Changing a minibinder against a ChsH2 zinc ribbon protein

The target is the ChsH2 rubredoxin-like zinc ribbon domain-containing protein from Halobacteria.

Target sequence: MTAGEVPTYAEGEGLKHESWARALRDGVLLGQECADCEHVLGTPKSVCPGCSGRSLVTVRLPTSGKVFSETTIEVTPEGLGDRYQVGVVDLGPTRLLGRMSDEVEIGDTVAFDGFVEYEDLPGPRFVAEPTG

Starting binder: QPKYLLLMIIHRPEKGGRLVELTLVIYLSKDSSEEDIKEARRKFRRFIRKIKKVGSDEFVDLYKRLFREAIGIQ

Predicted starting complex, target first:
């Protein structure tokens, strides 16, 4: 992982959710790595869920991965057919929930492409990567 | 009169390489009765139990938020 590429506003007091969200809106996908047990987190915590340590270092996450699971959701208050997908993406070091911009299946490769807003809280967005 | 479709379909791997599919379909509107809403709650709770049994807990908080918003219609 490339710790030296972390934005300045995301350093200092450790990774807070506000800083994580700001980075996400700037197109940067941040997580944390536990210095004690090397557990990797996709969203900010104050305590490592693997070892209960507090030595969490902000890192950039990998920006592509494979769809591990997915859900298809339709919420149509007037029958508009607004169907969309959310997936759990296996980035390697960790898994991360995100909105899919393309229709995907389990095992497809996807890439981080930005964010979506939900009630003023951003979430990562992924697009399908064509096989070259 | 607006109608409200909640459709939630999960696909996830299971041990042994098979895929699991779980589906929830709920129709609600401003005209839905208290009995309709009680039935929707029962279907939703059953669905949550099923997805926890198959280990798809990552989506539970999303589903709970969507369901709370849906039952907020009168």
């Amino acid at each position: 992982m490339t710790a030296g590429e972390v934005p300045t506003y995301a350093e200092g007091e450790g990774l807070k959710h506000e800083s994580w969200a700001r980075a996400l809106r700037d197109g940067v996908l941040l997580g944390q790595e536990c210095a004690d047990c090397e557990h990797v987190l996709g969203t900010p915590k104050s305590v490592c869920p693997g070892c209960s340590g507090r030595s969490l270092v902000t890192v950039r996450l990998p920006t592509s991965g494979k769809v591990f699971s997915e859900t298809t959701i339709e919420v149509t208050p007037e029958g508009l057919g607004d169907r969309y997908q959310v997936g759990v993406v296996d980035l390697g070091p960790t898994r991360l929930l995100g909105r899919m911009s393309d229709e995907v299946e389990i095992g497809d490769t996807v890439a981080f492409d930005g964010f979506v807003e939900y009630e003023d809280l951003p979430g990562p967005r992924f697009v399908a990567e064509p096989t070259g | 009169q607006p109608k409200y479709l909640l459709l939630m379909i999960i696909h996830r791997p299971e041990k042994g390489g098979r895929l699991v599919e779980l589906t929830l379909v709920i129709y609600l509107s401003k005209d839905s009765s208290e009995e309709d809403i009680k039935e929707a709650r029962r279907k939703f709770r059953r669905f949550i139990r099923k997805i926890k049994k198959v280990g798809s807990d990552e989506f539970v908080d999303l589903y709970k938020r969507l369901f709370r918003e849906a039952i907020g219609i009168q």

All structures and effects on binding here are computed rather than measured, and they may be mistaken.

Trial 1. Q: The starting binder is our incumbent, the design to beat. Its Leu5, in the first strand, rests on target Glu74 and shares a backbone hydrogen bond with target Thr76. Is L5Q expected to increase affinity? A: No; a large decrease is expected. Gln5 touches target Pro77 instead, and the backbone bond is gone. The polar side chain may loosen this end of the strand pairing.

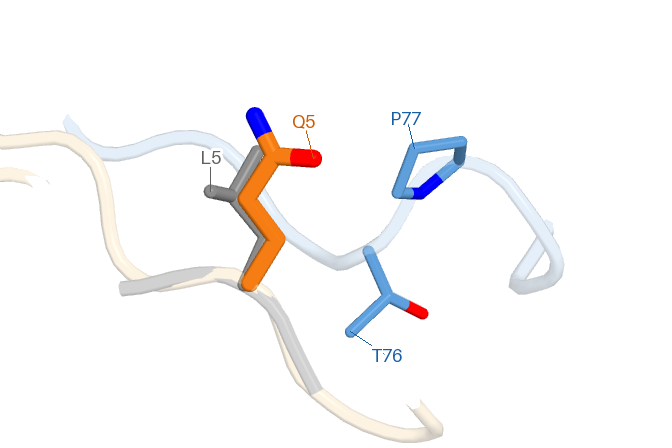
L5Q near target Thr76 and Pro77, with the old side chain gray, the new one orange and target residues blue. Here and below, any dashes link polar atoms that lie close in one sampled model; the description keeps to bonds found in a majority of the models.

Trial 2. Q: Binder Leu7 lies against target Glu74 and pairs with its backbone, while Glu69, in the binder's second helix, sits near the like-charged target Glu119. Are L7G and E69D together predicted to reduce binding? A: Yes, sharply. No reliable bound arrangement emerges. Glycine removes packing and makes a strand more flexible, which is a plausible cause, but the two changes cannot be separated.

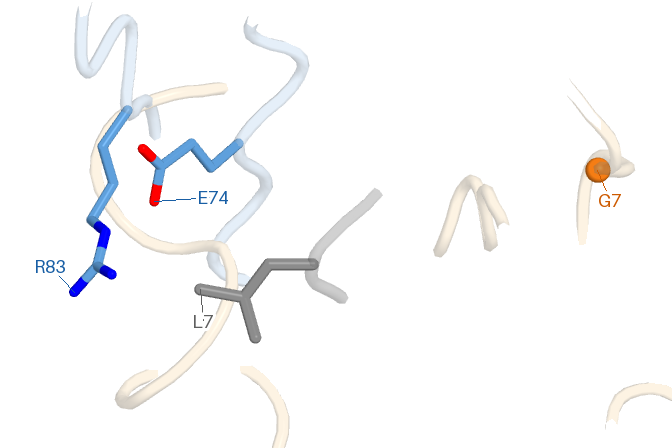
L7G overlaid on the incumbent's pose, beside target Glu74 and Arg83.

Trial 3. Q: Binder Lys3, in a loop, grazes target Thr76, Pro77 and Glu78. Tyr63, in the binder's second helix, hydrogen-bonds to target Thr71 and presses against it and Ile73. Where does the prediction put K3N with Y63E: stronger binder, weaker binder, or no change? A: Much weaker binder. Its placement becomes uncertain. Replacing a well-packed ring with a charge seems the likelier cause, though Asn3 may contribute.

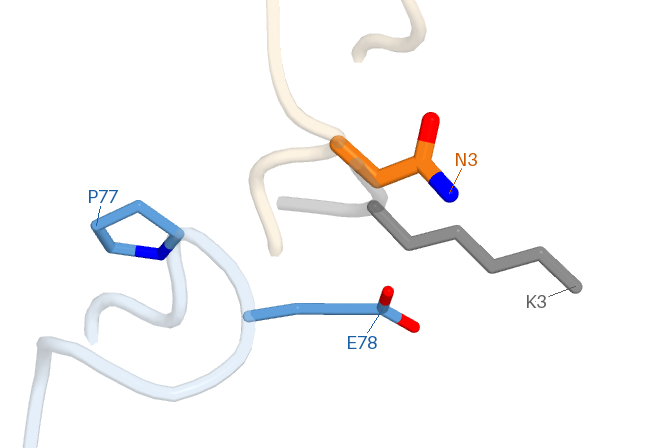
K3N beside target Pro77 and Glu78.

Trial 4. Q: Now Y63R alone replaces the binder ring that covers target Thr71 and Ile73. Should we expect higher affinity? A: No; a large drop is expected. The complex cannot be modelled with confidence. Arginine can donate hydrogen bonds, but its flexible, charged side chain is probably a poor substitute for tyrosine on this largely nonpolar patch.

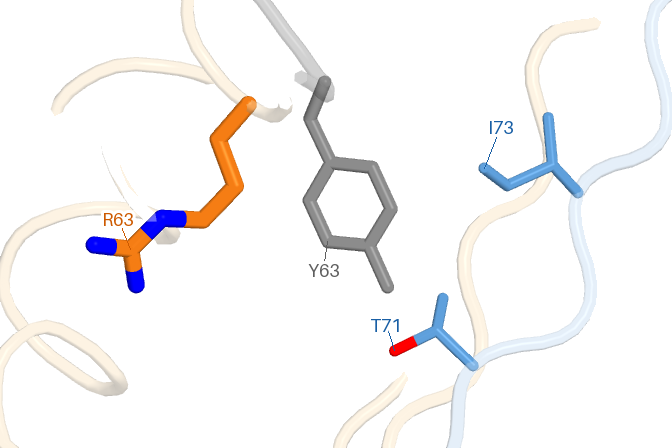
Y63R with target Thr71 and Ile73.

Trial 5. Q: Binder Leu5 contacts target Glu74 and Thr76. Phe59, in the binder's second helix, fills a pocket of target Ser69, Glu70, Thr71, Val86, Gly87, Val88 and Leu97. Do L5Y and F59W reduce predicted binding? A: Yes, they reduce it. Trp59 keeps the pocket contacts and adds a hydrogen bond to target Ser69, Tyr5 meets target Val75 and Pro77, and the binder shifts. The larger rings may force a less comfortable fit, but neither can be blamed alone.

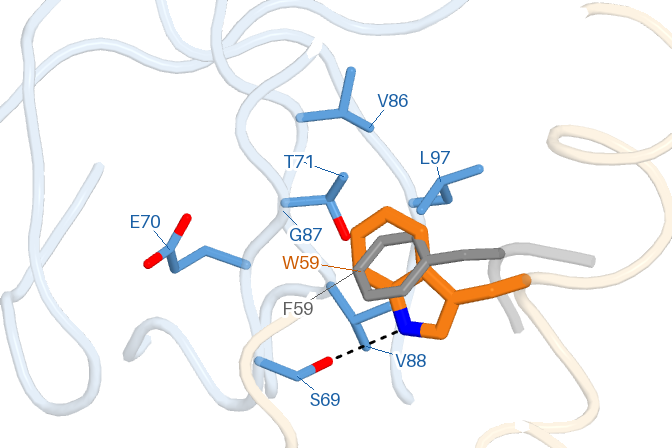
F59W among target Ser69, Thr71, Val86, Val88 and Leu97.

Trial 6. Q: Ile10, in the binder's first strand, only brushes target Glu70 and Thr71, whereas binder Tyr63 bonds to Thr71 and leans on target Ile73. Is I10V with Y63I modelled as stronger, weaker, or unchanged? A: Far weaker. No convincing complex forms. Isoleucine is hydrophobic but lacks tyrosine's reach and hydroxyl, which may explain the loss, although Val10 could share responsibility.

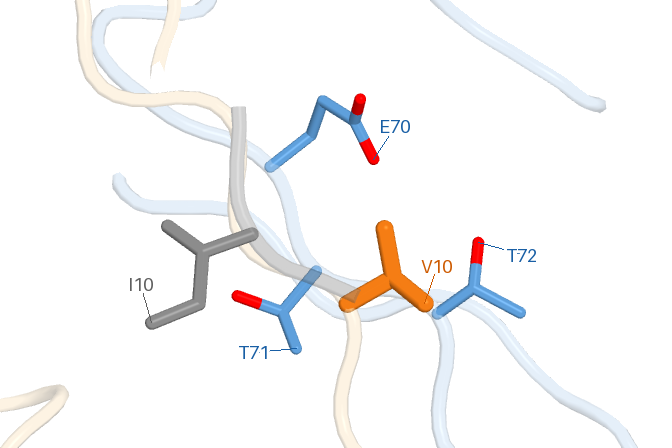
I10V beside target Glu70, Thr71 and Thr72.

Trial 7. Q: His11, in the binder's first strand, lies against target Glu70 and holds it through both backbone pairing and a further hydrogen bond. Is H11E expected to raise affinity? A: No; a steep fall is expected. The binder has no dependable position. Giving up the histidine's contacts probably hurts, and placing one carboxylate beside another may add repulsion.

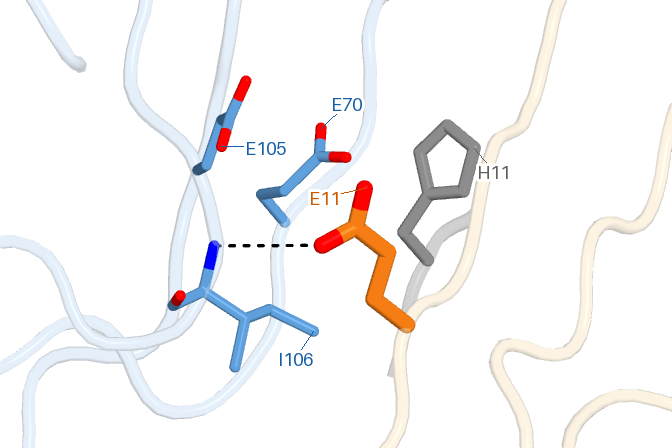
H11E with target Glu70, Glu105 and Ile106.

Trial 8. Q: Binder Phe59 sits in the target pocket that spans Ser69, Val88 and Leu97. Does F59Y reduce computed binding? A: No, binding holds at about the same level, and the incumbent stays. Tyr59 hydrogen-bonds to target Ser69 and to the backbone of Ser69 and Glu70, but loses touch with target Val86 and Gly87. The new polar bonds may roughly repay the lost packing.

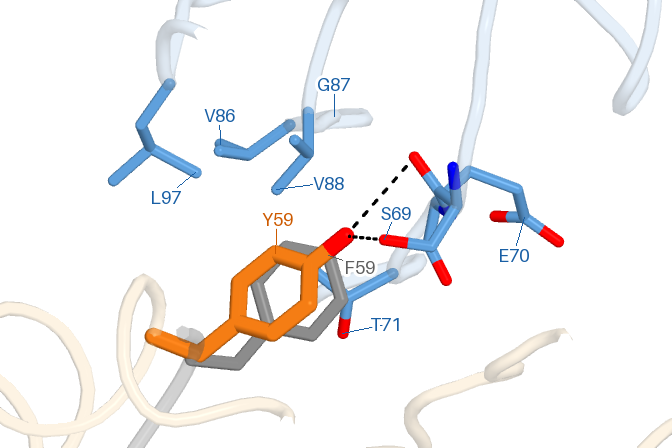
F59Y among target Ser69, Glu70, Val86, Gly87, Val88 and Leu97.

Trial 9. Q: F59T puts a small, polar, branched residue in place of the binder ring in that same pocket. Which bin does the prediction choose: stronger, weaker, or no change? A: Weaker, by a wide margin. No trustworthy pose remains. Threonine probably cannot span the pocket, and it is also a poor helix former.

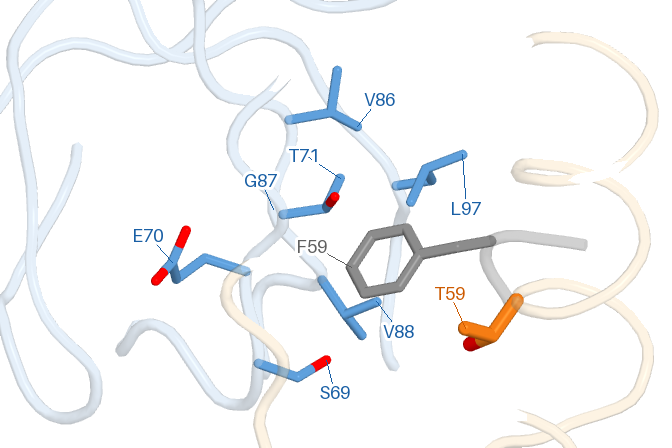
F59T overlaid on the incumbent's pose, among target Ser69, Thr71, Val86, Val88 and Leu97.

Trial 10. Q: Binder Leu7 meets target Glu74 through both packing and backbone pairing. Is L7E expected to improve affinity? A: No; a large loss is expected. The binding geometry is left unresolved. The new acid may repel target Glu74, and since the glycine variant also fares badly, leucine's nonpolar bulk may itself help hold the strand.

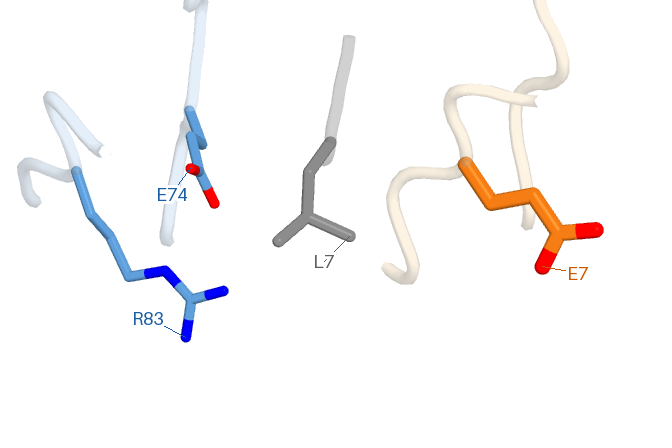
L7E overlaid on the incumbent's pose, beside target Glu74 and Arg83.

Trial 11. Q: Y63H exchanges the binder tyrosine on target Thr71 and Ile73 for another ring capable of hydrogen bonding. Does it reduce modelled binding? A: Yes, greatly. The binder again lacks a well-defined position. Histidine is shorter and more polar. Taken with glutamate, arginine and isoleucine, it suggests that this site needs tyrosine's combination of a broad ring and a far-reaching hydroxyl.

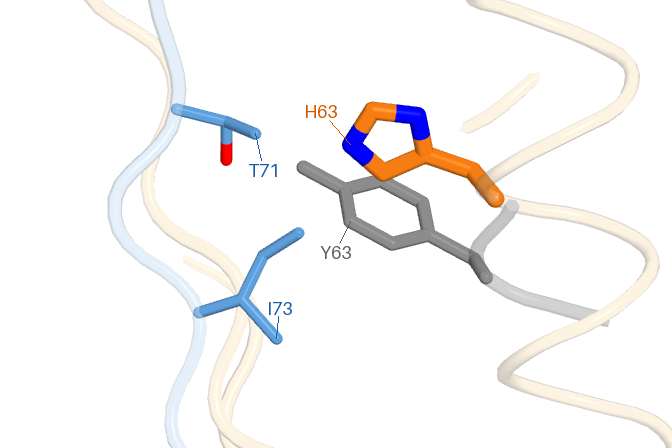
Y63H with target Thr71 and Ile73.

Trial 12. Q: Binder Phe59 touches both the target's Ser69 to Thr71 stretch and the nonpolar wall around Val88. Sort F59L by predicted binding: stronger, weaker, or no change? A: Much weaker. Leu59 reaches only target Val88 and Leu97, and binder Leu62 loses target Ile73. Hydrophobicity alone appears insufficient; the pocket seems to favor the size and flatness of a six-membered ring.

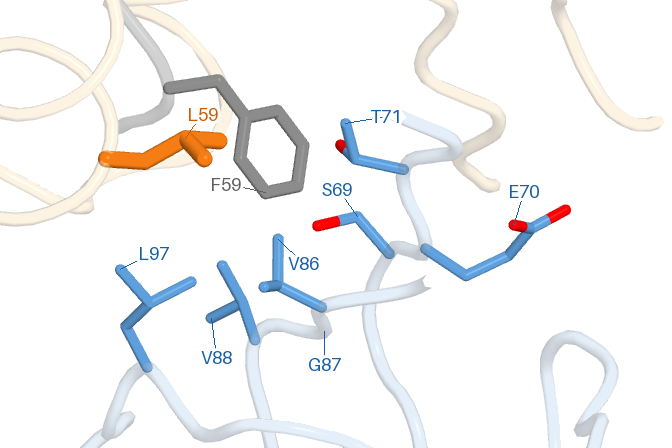
F59L among target Ser69, Thr71, Val86, Val88 and Leu97.

Trial 13. Q: Glu14, at the end of the binder's first strand, has no lasting contact with the target. Is E14P expected to increase affinity? A: Yes, an increase is expected, and this design becomes the incumbent. Pro14 settles against target Phe68 and Ser69, and the strand pairing slides by one residue. Binder Leu6, Met8 and Arg12 now pair with target Thr76, Glu74 and Glu70 respectively, while binder Pro2 meets target Pro77. Proline's rigid, nonpolar ring may suit Phe68 and favor this new register.

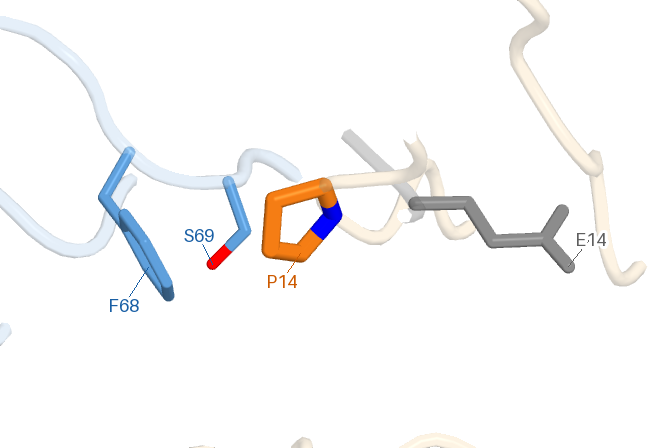
E14P beside target Phe68 and Ser69, with the old binder overlaid on the new pose.

Trial 14. Q: In the new incumbent, Arg12 holds target Glu70 by backbone pairing, packing and a salt bridge, and binder Phe59 still fills its pocket. Are R12S and F59S predicted to reduce binding? A: Yes, they reduce it. Ser59 hardly reaches target Val88 and Leu97. The strand slides again, pairing binder Ser12 with target Phe68 and binder Leu6 with target Glu74. Both the vacated pocket and the missing salt bridge could matter, and the fresh pairing may cushion the loss.

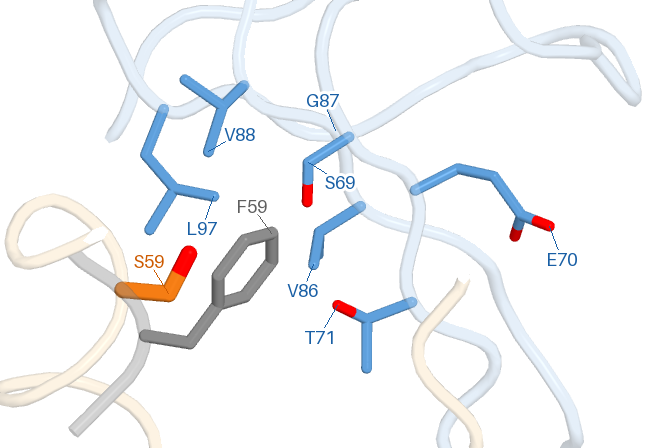
F59S among target Ser69, Thr71, Val86, Val88 and Leu97.

Trial 15. Q: The incumbent's Leu6 rests on target Thr76 and bonds to its backbone. Is L6T computed to give a stronger binder, a weaker one, or no change? A: A far weaker one. No bound pose is predicted with any assurance. Threonine generally suits strands, so the loss more likely reflects the missing nonpolar bulk of leucine.

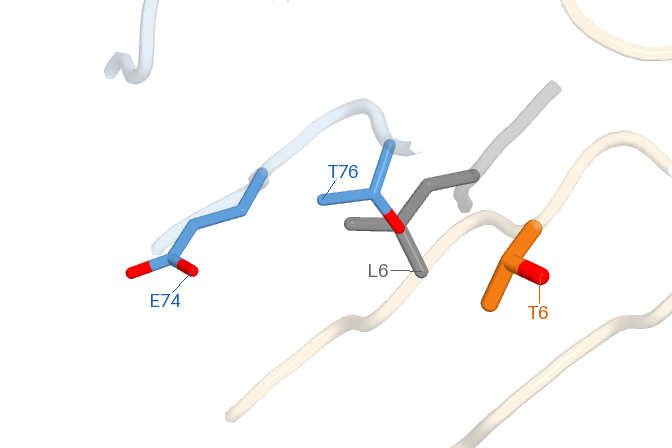
L6T with target Glu74 and Thr76.

Trial 16. Q: Binder Leu5 now only skims target Val75, Thr76 and Pro77. Binder Glu69 hydrogen-bonds to target Tyr118 and lies near target Glu119. Are L5Q and E69R expected to raise affinity? A: No; a large decrease is expected. The complex becomes uncertain, even though arginine might attract Glu119. L5Q is damaging alone in the earlier register and may be so here, which leaves the effect of E69R unknown.

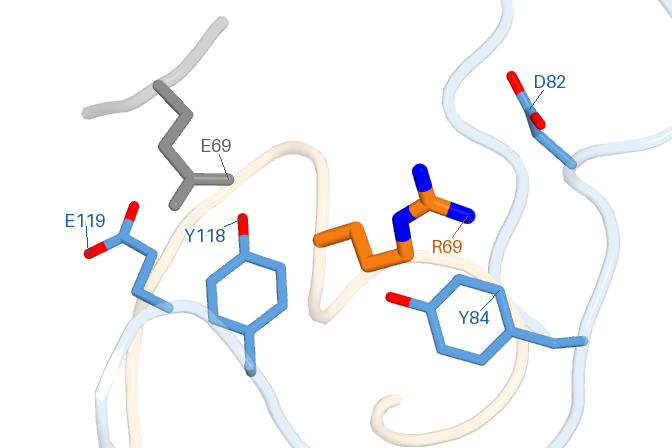
E69R overlaid on the incumbent's pose, near target Asp82, Tyr84, Tyr118 and Glu119.

Trial 17. Q: Binder His11 now makes only glancing contact with target Glu70 and Thr71. Does H11N reduce predicted binding? A: Yes, it reduces it. Asn11 brushes target Phe68, Ser69 and Ile106. Further along, binder Leu6 and Met8 lose their backbone bonds to the target, and binder Pro2 leaves target Pro77. The local contacts do not explain this, though asparagine's low preference for strands might.

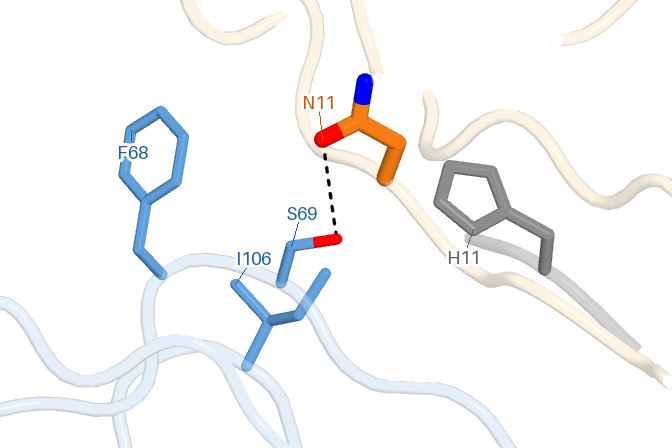
H11N near target Phe68, Ser69 and Ile106, with the old binder overlaid on the new pose.

Trial 18. Q: Pro13, in the binder's first strand, lightly touches target Ser69 and Ile106, while Leu66, in its second helix, sits on target Ile73. How does the prediction sort P13A with L66V: stronger, weaker, or no change? A: Stronger, and both changes are kept. Ala13 and Val66 retain the same partners, while binder Met8 and Arg65 stop packing against target Glu74 and Tyr118 respectively. The contacts do not account for the gain. Removing one of two adjacent prolines may relax the strand, but neither change is tested alone.

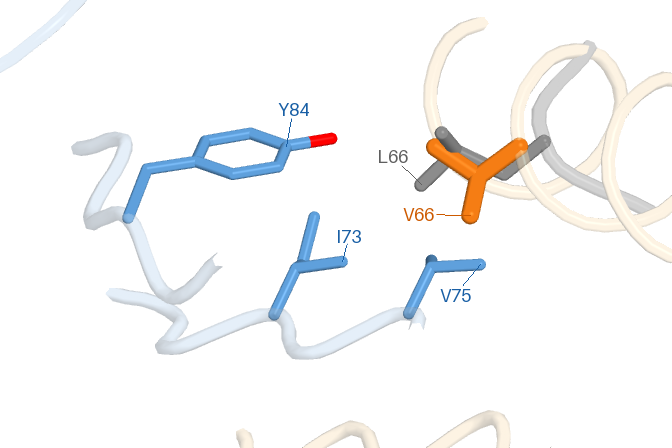
L66V with target Ile73, Val75 and Tyr84.

The best design overall carries P13A, E14P and L66V. Its interface is modelled with confidence, and it is predicted to bind far better than the starting binder.

Final sequence: QPKYLLLMIIHRAPKGGRLVELTLVIYLSKDSSEEDIKEARRKFRRFIRKIKKVGSDEFVDLYKRVFREAIGIQ

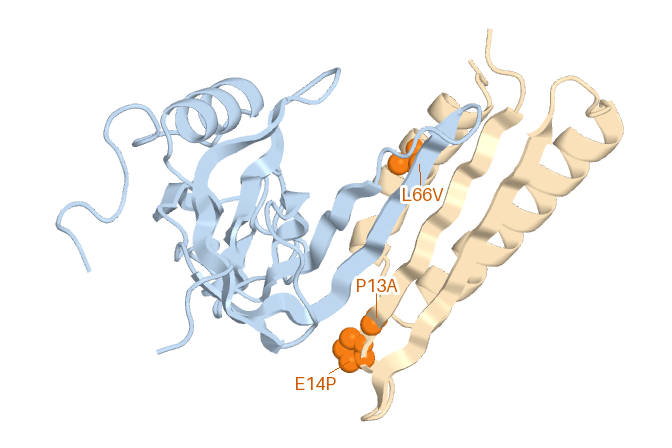
The final complex, with the target pale blue, the binder pale orange and the side chains changed by P13A, E14P and L66V as orange spheres.

What, then, does this target want? The predictions favor a binder strand laid along the target's own, with binder Leu6, Met8, Ile10 and Arg12 paired to target Thr76, Glu74, Thr72 and Glu70. They favor nonpolar bulk at binder position 6 and proline at 14 against target Phe68. Arginine at 12 complements target Glu70, though its contribution is not isolated.

On the binder's second helix, the predictions favor phenylalanine or tyrosine at 59, in the pocket by target Val88 and Leu97, and tyrosine at 63, over target Thr71 and Ile73. Aliphatic side chains at binder positions 62 and 66 also cover Ile73, and binder Glu58 forms a salt bridge with target Arg95.

The predictions argue against losing the ring at 59 or the tyrosine at 63, trading the first strand's leucines for polar residues or glycine, and placing acids opposite target Glu70 or Glu74. Because the strand can slide, even a residue with little direct contact deserves a check of the whole pairing when it changes.